# Mutating an antibody Fv against Tai4

The target was Tai4 from Brucellaceae, an immunity protein against a type VI secretion amidase. The site was a largely helical surface mixing hydrophobic and charged side chains, with a short loop alongside. All structures and binding effects described here were computed, not measured.

Target sequence: MSRFMLTAVVPALFLSITPASADALDTSFKLALYPYAVLKRAAVTCDKPISEYIDYKTRVMEILGKIPDANLRAADRDLEEHYESEARYDLECTDVLLDLYQQTKSSNAERSLKSLNDAVNRKLRE

Starting Fv: VH: QVQLQESGPGLVEPSGTLSLTCAVSGGYITAEALYTWVRQTPGTGLEWIGEIFYFGLANYNPSLKSRVTISVDKSKNQFSLKLSSVIAADTAAYYCARGDSTKGGMDYWGQGTLVTVSS VL: DIQMTQSPSSLSASVGDRVSITCRASQNVNNRLNWYQQKPGKAPKLLINAASRLQSGVPSRVSGSGSGTDFTLTISSLQSEDFATYYCQQDYGTTVTFGQGTKVEIK

This is the structural model for those sequences.
């Protein structure tokens, strides 16, 4: 009834540190939306190569395609809708966008793809 | 502008393979589009067979998935349908189509080709 | 699979009539509902995507409405070129499905 019941509050350990593979997959996919949006905004607004956002999306979709019966149409829609929501207020090529673009090309895109691939591979092992 | 045209044999023997190609002209196969096969019979109406992206990933109707393959050949600007182990119920008009992958809907269609499965 | 049910299966109407065709999804499809027109011997023609977005070249007498599970195609003043079969189609789920069609015939 006492302190040992409060020590059983250690259930917080069970709640906080055991991510389900589905939660990790959803989180990594949602994070992968941001590099896509930056690369496409840079292509449309700053005349950067269109191949960069096409290649990035191709890699995202190839990773997701490892999952049997993945809804790739929904994934494609999520990528594009996120771009549209971010690009809604892009009136001109800004230094902020160019800085995001450089960070994305140099690290964030590959980091997001690795995270997504790891999450998908974890799901497939289950 | 963009035009799609189905081609392939109109007659297939039972248990054989139905093989169709959709030639795209007036534009290229692009990453912003989704390339689709649909078939139609008076009894079953319009039935989605599957779709393929520019980069070669496909989704299939679960009822056909074990027998169907859709592929894309970017160098020939074509995508194709193979349906194996055909039966009489596979007799239909086959259409290829294209749409924007995010806006939805198929805004370009081929004229359709009748494929008959006969013994 | 998400089933799409159209009503009515057929209707007879005269030029100038207002007609409405309904499409009901067996589960929520948000606004991922498309409408097609098909004439005999021809491929379907996309009229509306995203429940209400009218395609280029489609006359303004054609409109779409609804979201979720219940959708309506309306032709406000029927013309001779509107006699055709109409199909709804959802592209929300992993499997794309069509309604069974509604034939609009001349009275």
């Amino acid at each position: 009834m006492s302190r040992f019941m409060l020590t059983a509050v250690v259930p917080a350990l069970f709640l906080s540190i055991t991510p389900a593979s589905a939660d990790a997959l959803d989180t990594s996919f949602k994070l992968a939306l941001y590099p896509y949006a930056v690369l496409k905004r840079a292509a449309v607004t700053c005349d950067k190569p269109i191949s960069e956002y096409i290649d990035y999306k191709t890699r995202v979709m190839e990773i997701l395609g490892k999952i049997p019966d993945a809804n790739l149409r929904a994934a494609d829609r999520d990528l594009e809708e996120h771009y549209e929501s971010e690009a809604r207020y892009d009136l001109e090529c800004t230094d902020v966008l160019l800085d995001l673009y450089q960070q994305t090309k140099s690290s964030n895109a590959e980091r997001s793809l690795k995270s997504l691939n790891d999450a998908v591979n974890r799901k497939l092992r289950e | 502008q963009v035009q799609l045209q189905e081609s392939g044999p109109g007659l297939v023997e039972p248990s054989g393979t139905l093989s169709l190609t959709c030639a795209v002209s007036g534009g290229y196969i692009t990453a912003e589009a989704l390339y689709t096969w649909v078939r139609q019979t008076p009894g079953t109406g319009l039935e989605w067979i599957g779709e393929i992206f520019y980069f070669g990933l496909a989704n299939y109707n679960p009822s056909l998935k074990s027998r169907v393959t859709i592929s894309v050949d970017k160098s020939k600007n074509q995508f194709s349908l193979k349906l194996s182990s055909v039966i009489a119920a596979d007799t239909a008009a086959y259409y290829c189509a294209r749409g924007d992958s995010t806006k939805g809907g198929m805004d370009y269609w081929g004229q359709g080709t009748l494929v008959t499965v006969s013994s | 699979d998400i089933q799409m049910t159209q009503s009515p299966s057929s209707l007879s109407a005269s030029v100038g009539d207002r007609v409405s065709i309904t499409c009901r999804a067996s589960q929520n499809v948000n606004n991922r509902l498309n409408w097609y027109q098909q004439k005999p011997g021809k491929a379907p023609k996309l009229l509306i995507n995203a429940a209400s977005r009218l395609q280029s070249g489609v006359p303004s007498r054609v409109s779409g409405s609804g979201s979720g599970t219940d959708f309506t195609l309306t032709i406000s003043s029927l013309q001779s070129e509107d006699f055709a079969t109409y199909y709804c189609q959802q592209d929300y789920g992993t499997t794309v499905t069509f309604g069974q069609g509604t034939k609009v015939e001349i009275k």

Numbering runs sequentially along each chain rather than following an antibody scheme. Binder residues are marked heavy or light, and all others belong to the target. The reference was the best design so far, initially the starting Fv.

## Round 1

Carrying heavy F53S + heavy L57N, the binder was predicted to bind far more weakly than the reference. In CDR-H2, heavy F53 had rested against M61, L72 and D76, and heavy L57 against M61, E62 and L72. Smaller polar side chains probably covered this hydrophobic patch poorly, but the variant could not be placed reliably, so its contacts were unknown.

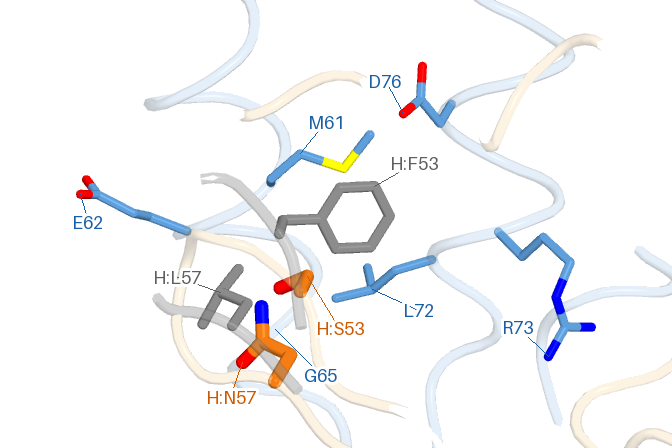
Heavy F53S + heavy L57N near M61, L72 and D76, with old side chains gray, new ones orange and target residues blue. Only one of the repeated predictions is pictured each time, with dashes for its possible hydrogen bonds; a bond that most other predictions lack is treated as absent in the text.

## Round 2

Heavy F53I + heavy T102R fell far below the reference in predicted binding. The isoleucine kept only L72 from the ring's contacts. In CDR-H3, the threonine had touched D76 and E80, whereas the arginine reached E81 and formed a salt bridge with E84. That pairing suited the acidic surface, but may not have offset the thinner hydrophobic packing.

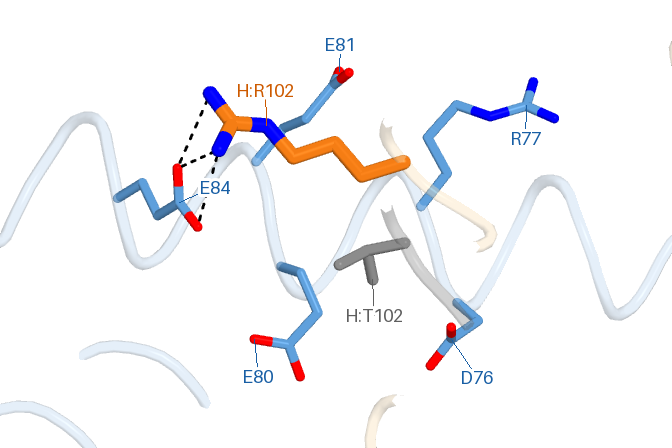
Heavy T102R beside D76, E80, E81 and E84.

## Round 3

Once heavy F53P + light Y92G were introduced, modelled binding became much weaker. Proline made no lasting contact where the ring had been. In CDR-L3, glycine only grazed N71 and R77, losing the tyrosine's backbone hydrogen bond to N71. Light G93 and light T94 also lost their backbone bonds to R73, so both loops may have been disturbed.

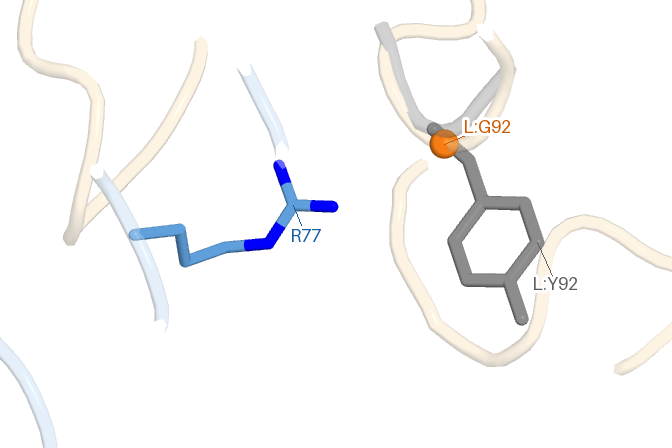
Light Y92G near R77.

## Round 4

With heavy F55E alone, predicted binding was impaired. This CDR-H2 phenylalanine had lain against T58 and M61, and glutamate kept only T58. A carboxylate is a poor partner for methionine, which suggested that this position needed a nonpolar surface.

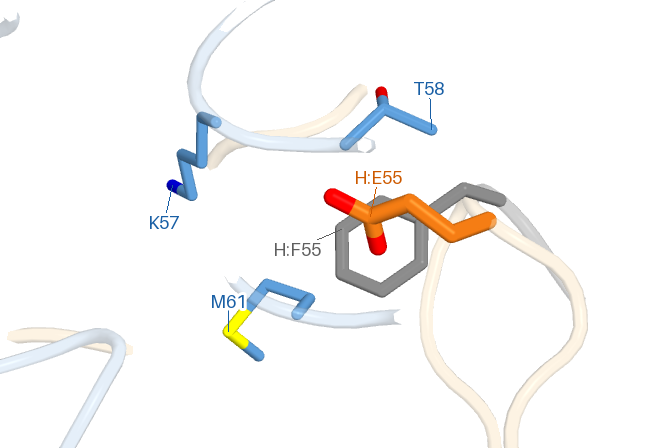
Heavy F55E near K57, T58 and M61, with the old binder laid onto the new pose.

## Round 5

Heavy E51R + heavy T102V badly underperformed the reference in computed binding. In CDR-H2, heavy E51 had formed a salt bridge with R73, while heavy T102 had touched D76 and E80. No dependable pose emerged. Putting a positive charge opposite R73 was the likelier problem, although the valine was not tested separately.

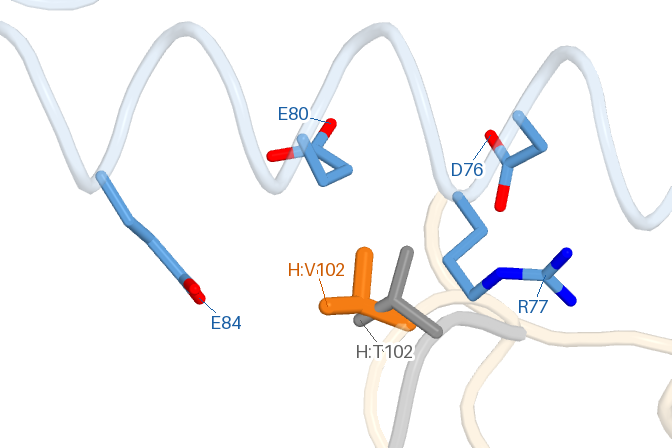
Heavy T102V near D76, R77, E80 and E84, with the variant laid onto the reference pose.

## Round 6

After light D91Y + light V96Y, both in CDR-L3, the Fv was predicted to be a weaker binder. Light Y96 packed against R73 and hydrogen-bonded to it, where valine had hardly reached. However, light Y91 lost the aspartate's backbone bond to R73, and light Y92 lost its bond to N71. The added bulk may have displaced the loop's backbone.

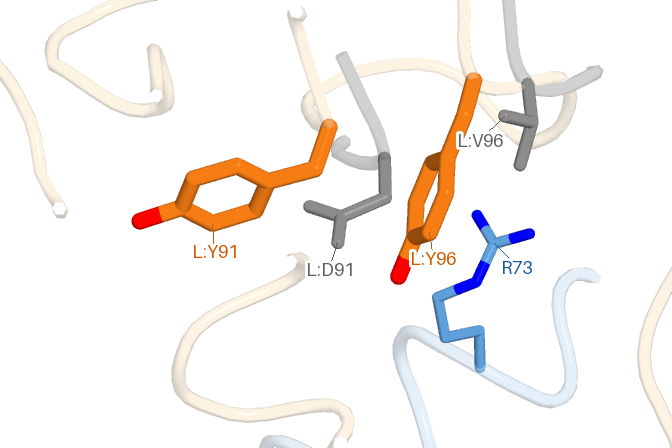
Light D91Y + light V96Y around R73.

## Round 7

Carrying heavy N59Q, the binder improved in predicted binding and became the reference. This CDR-H2 asparagine had only brushed A70, L72 and R73. Glutamine packed against L72 and hydrogen-bonded to its backbone, so one extra methylene apparently brought the same amide within reach.

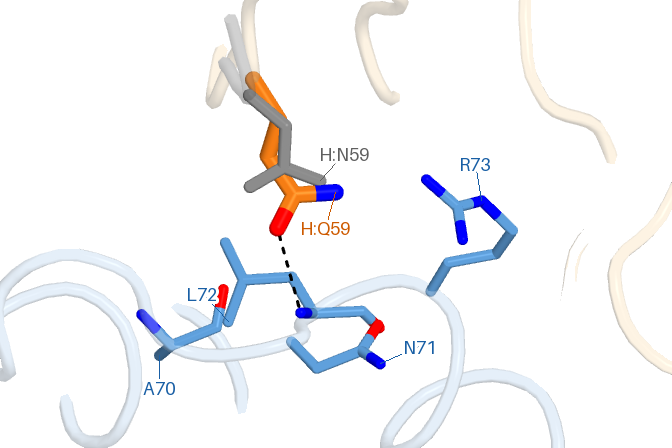
Heavy N59Q beside A70, N71, L72 and R73.

## Round 8

Heavy L57N + light D91E trailed the new reference by a wide margin in modelled binding. Asparagine held on to L72 but lost the leucine's contact with M61. Light D91 had made backbone hydrogen bonds with R73 and R77, and glutamate kept only the former. Either loss could have mattered, though heavy L57N had also featured in round 1's large drop.

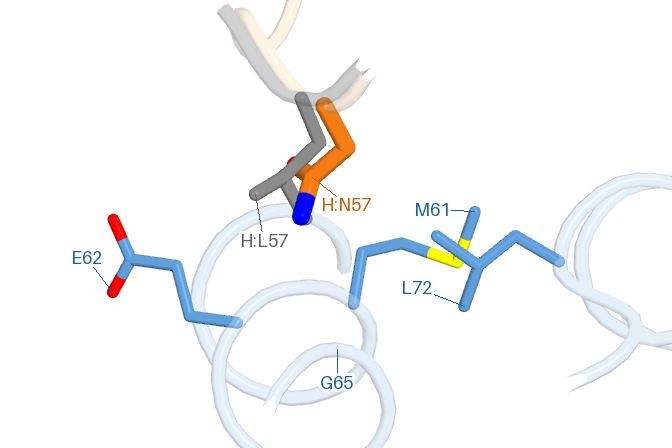
Heavy L57N near M61, E62 and L72.

## Round 9

Once heavy A31S + light T94V were introduced, the Fv became a tighter binder in the prediction, and both were carried forward. In CDR-H1, serine reproduced alanine's packing on I54 and backbone bond to K57. In CDR-L3, valine kept the backbone bond to R73 and restored packing on N71, which threonine had made in the starting design but not in the reference. Replacing a hydroxyl with a methyl may have snugged that fit, but neither mutation was tested alone.

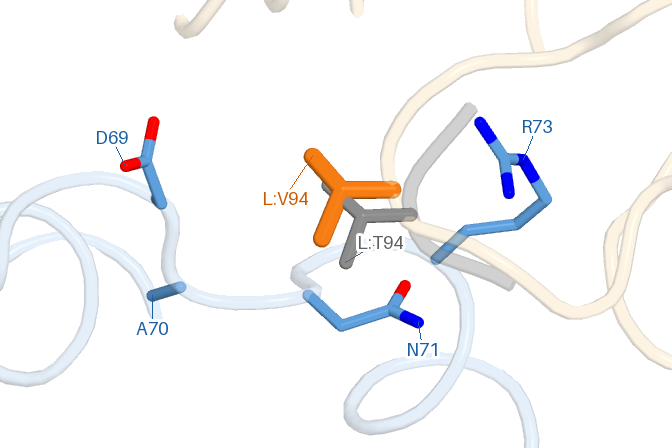
Light T94V beside D69, N71 and R73.

## Round 10

With heavy L34P + heavy Q59N, predicted binding declined. In CDR-H1, proline gave up the leucine's packing against R73. Returning to asparagine removed the hydrogen bond to the L72 backbone, consistent with round 7, although the proline may have added its own cost.

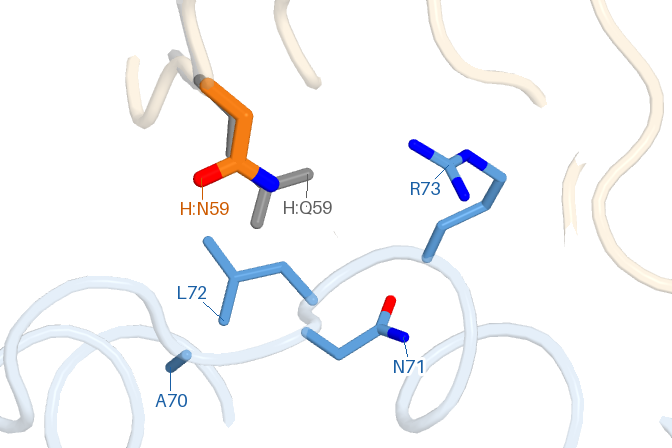
Heavy Q59N beside A70, N71, L72 and R73.

## Round 11

Light R32K roughly matched the reference in computed binding and was not kept. In CDR-L1, lysine lay against R77 just as arginine had. Both put a positive charge near another, so the swap presumably preserved the packing and the repulsion alike.

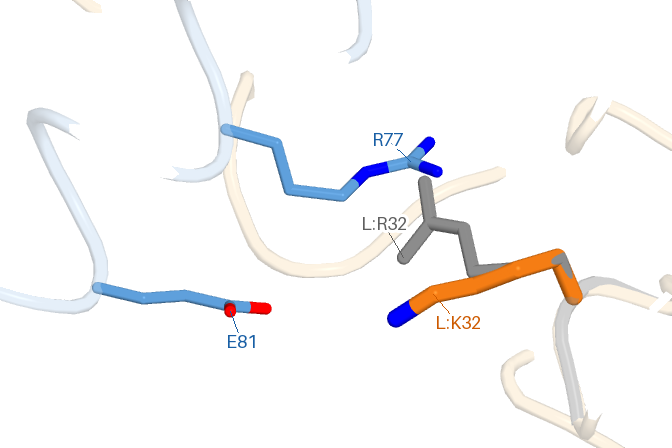
Light R32K near R77 and E81, with the old binder laid onto the new pose.

## Round 12

After heavy F53Y + heavy T102P, the Fv was expected to bind more weakly. Tyrosine retained M61 and D76 and gained a hydrogen bond to the latter, but lost L72. Proline touched E80, as threonine had, while neighbouring heavy S101 stopped packing on D76. The hydroxyl may have shifted the ring, or proline may have constrained CDR-H3.

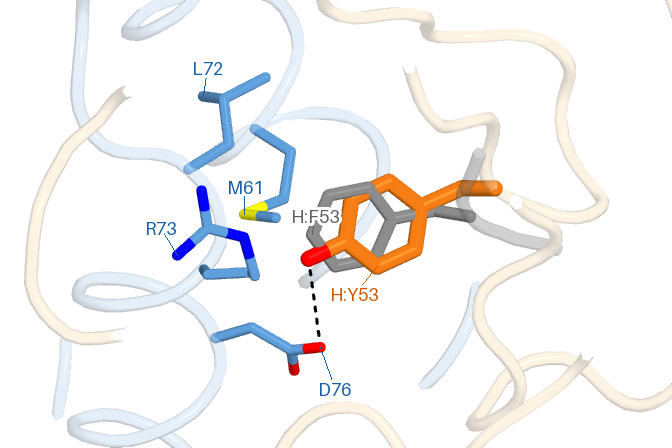
Heavy F53Y among M61, L72, R73 and D76.

## Round 13

Carrying heavy F53K + light R32T, the binder was severely impaired in predicted binding. Lysine formed a salt bridge with D76 but abandoned M61 and L72. Threonine still touched R77, now without the like charge. Both changes looked electrostatically sensible, which pointed to lost hydrophobic packing as the probable cost.

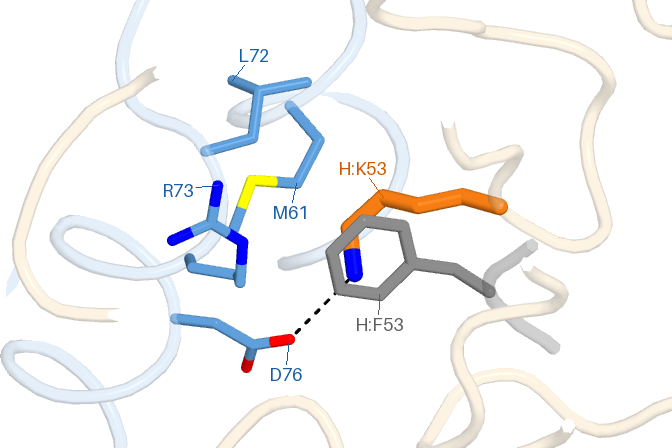
Heavy F53K among M61, L72, R73 and D76.

## Round 14

Heavy L34I + heavy T102L outperformed the reference in modelled binding, and both were kept. Isoleucine preserved the leucine's packing against R73. Heavy L102 extended from E80, the threonine's only partner, to E81 and E84, plausibly lying along the aliphatic stems of these glutamates. That was the more visible gain, but the pair was only tested together.

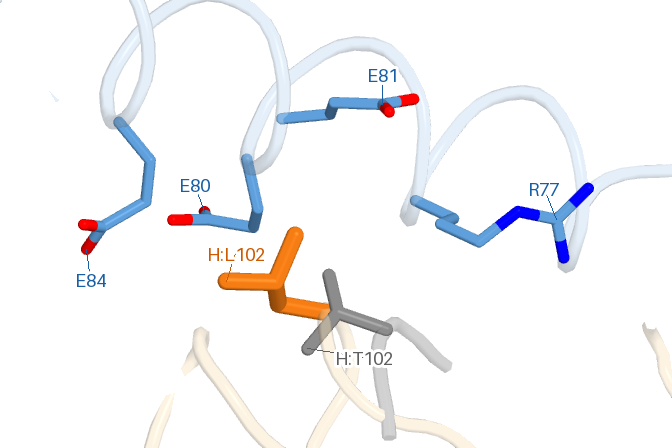
Heavy T102L beside R77, E80, E81 and E84.

## The final design

The best design combined heavy A31S + heavy L34I + heavy N59Q + heavy T102L + light T94V. It had a confidently modelled interface and was predicted to bind far better than the starting Fv.

Final Fv: VH: QVQLQESGPGLVEPSGTLSLTCAVSGGYITSEAIYTWVRQTPGTGLEWIGEIFYFGLAQYNPSLKSRVTISVDKSKNQFSLKLSSVIAADTAAYYCARGDSLKGGMDYWGQGTLVTVSS VL: DIQMTQSPSSLSASVGDRVSITCRASQNVNNRLNWYQQKPGKAPKLLINAASRLQSGVPSRVSGSGSGTDFTLTISSLQSEDFATYYCQQDYGVTVTFGQGTKVEIK

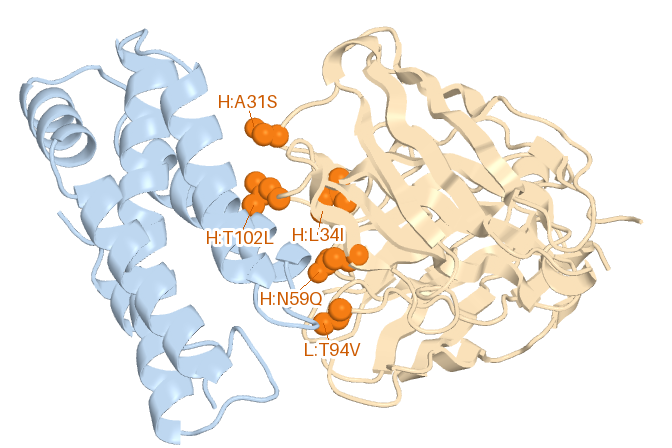
The final complex, with the target pale blue, the binder pale orange and side chains that differ from the start as orange spheres.

## What this target wants

The predictions favored hydrophobic cover over M61 and L72, supplied by heavy F53, heavy F55 and heavy L57. Every variant replacing one of these fared worse, even with a new salt bridge or hydrogen bond, though only heavy F55E was tested alone.

Around R73, the favored arrangement was acidic heavy E51, aliphatic heavy I34, and the CDR-L3 backbone from light D91 to light V94, which also bonded to N71. Heavy Q59 offered an amide long enough to reach the L72 backbone. The paired gains supported, less directly, heavy L102 along E80, E81 and E84, and light V94 against N71. Light position 32 accepted arginine or lysine.

The predictions argued against trading hydrophobic packing for polar contacts, facing R73 with a positive charge, crowding CDR-L3 with tyrosines, or introducing proline or glycine at the contact positions tried, although most of this evidence came from paired mutations.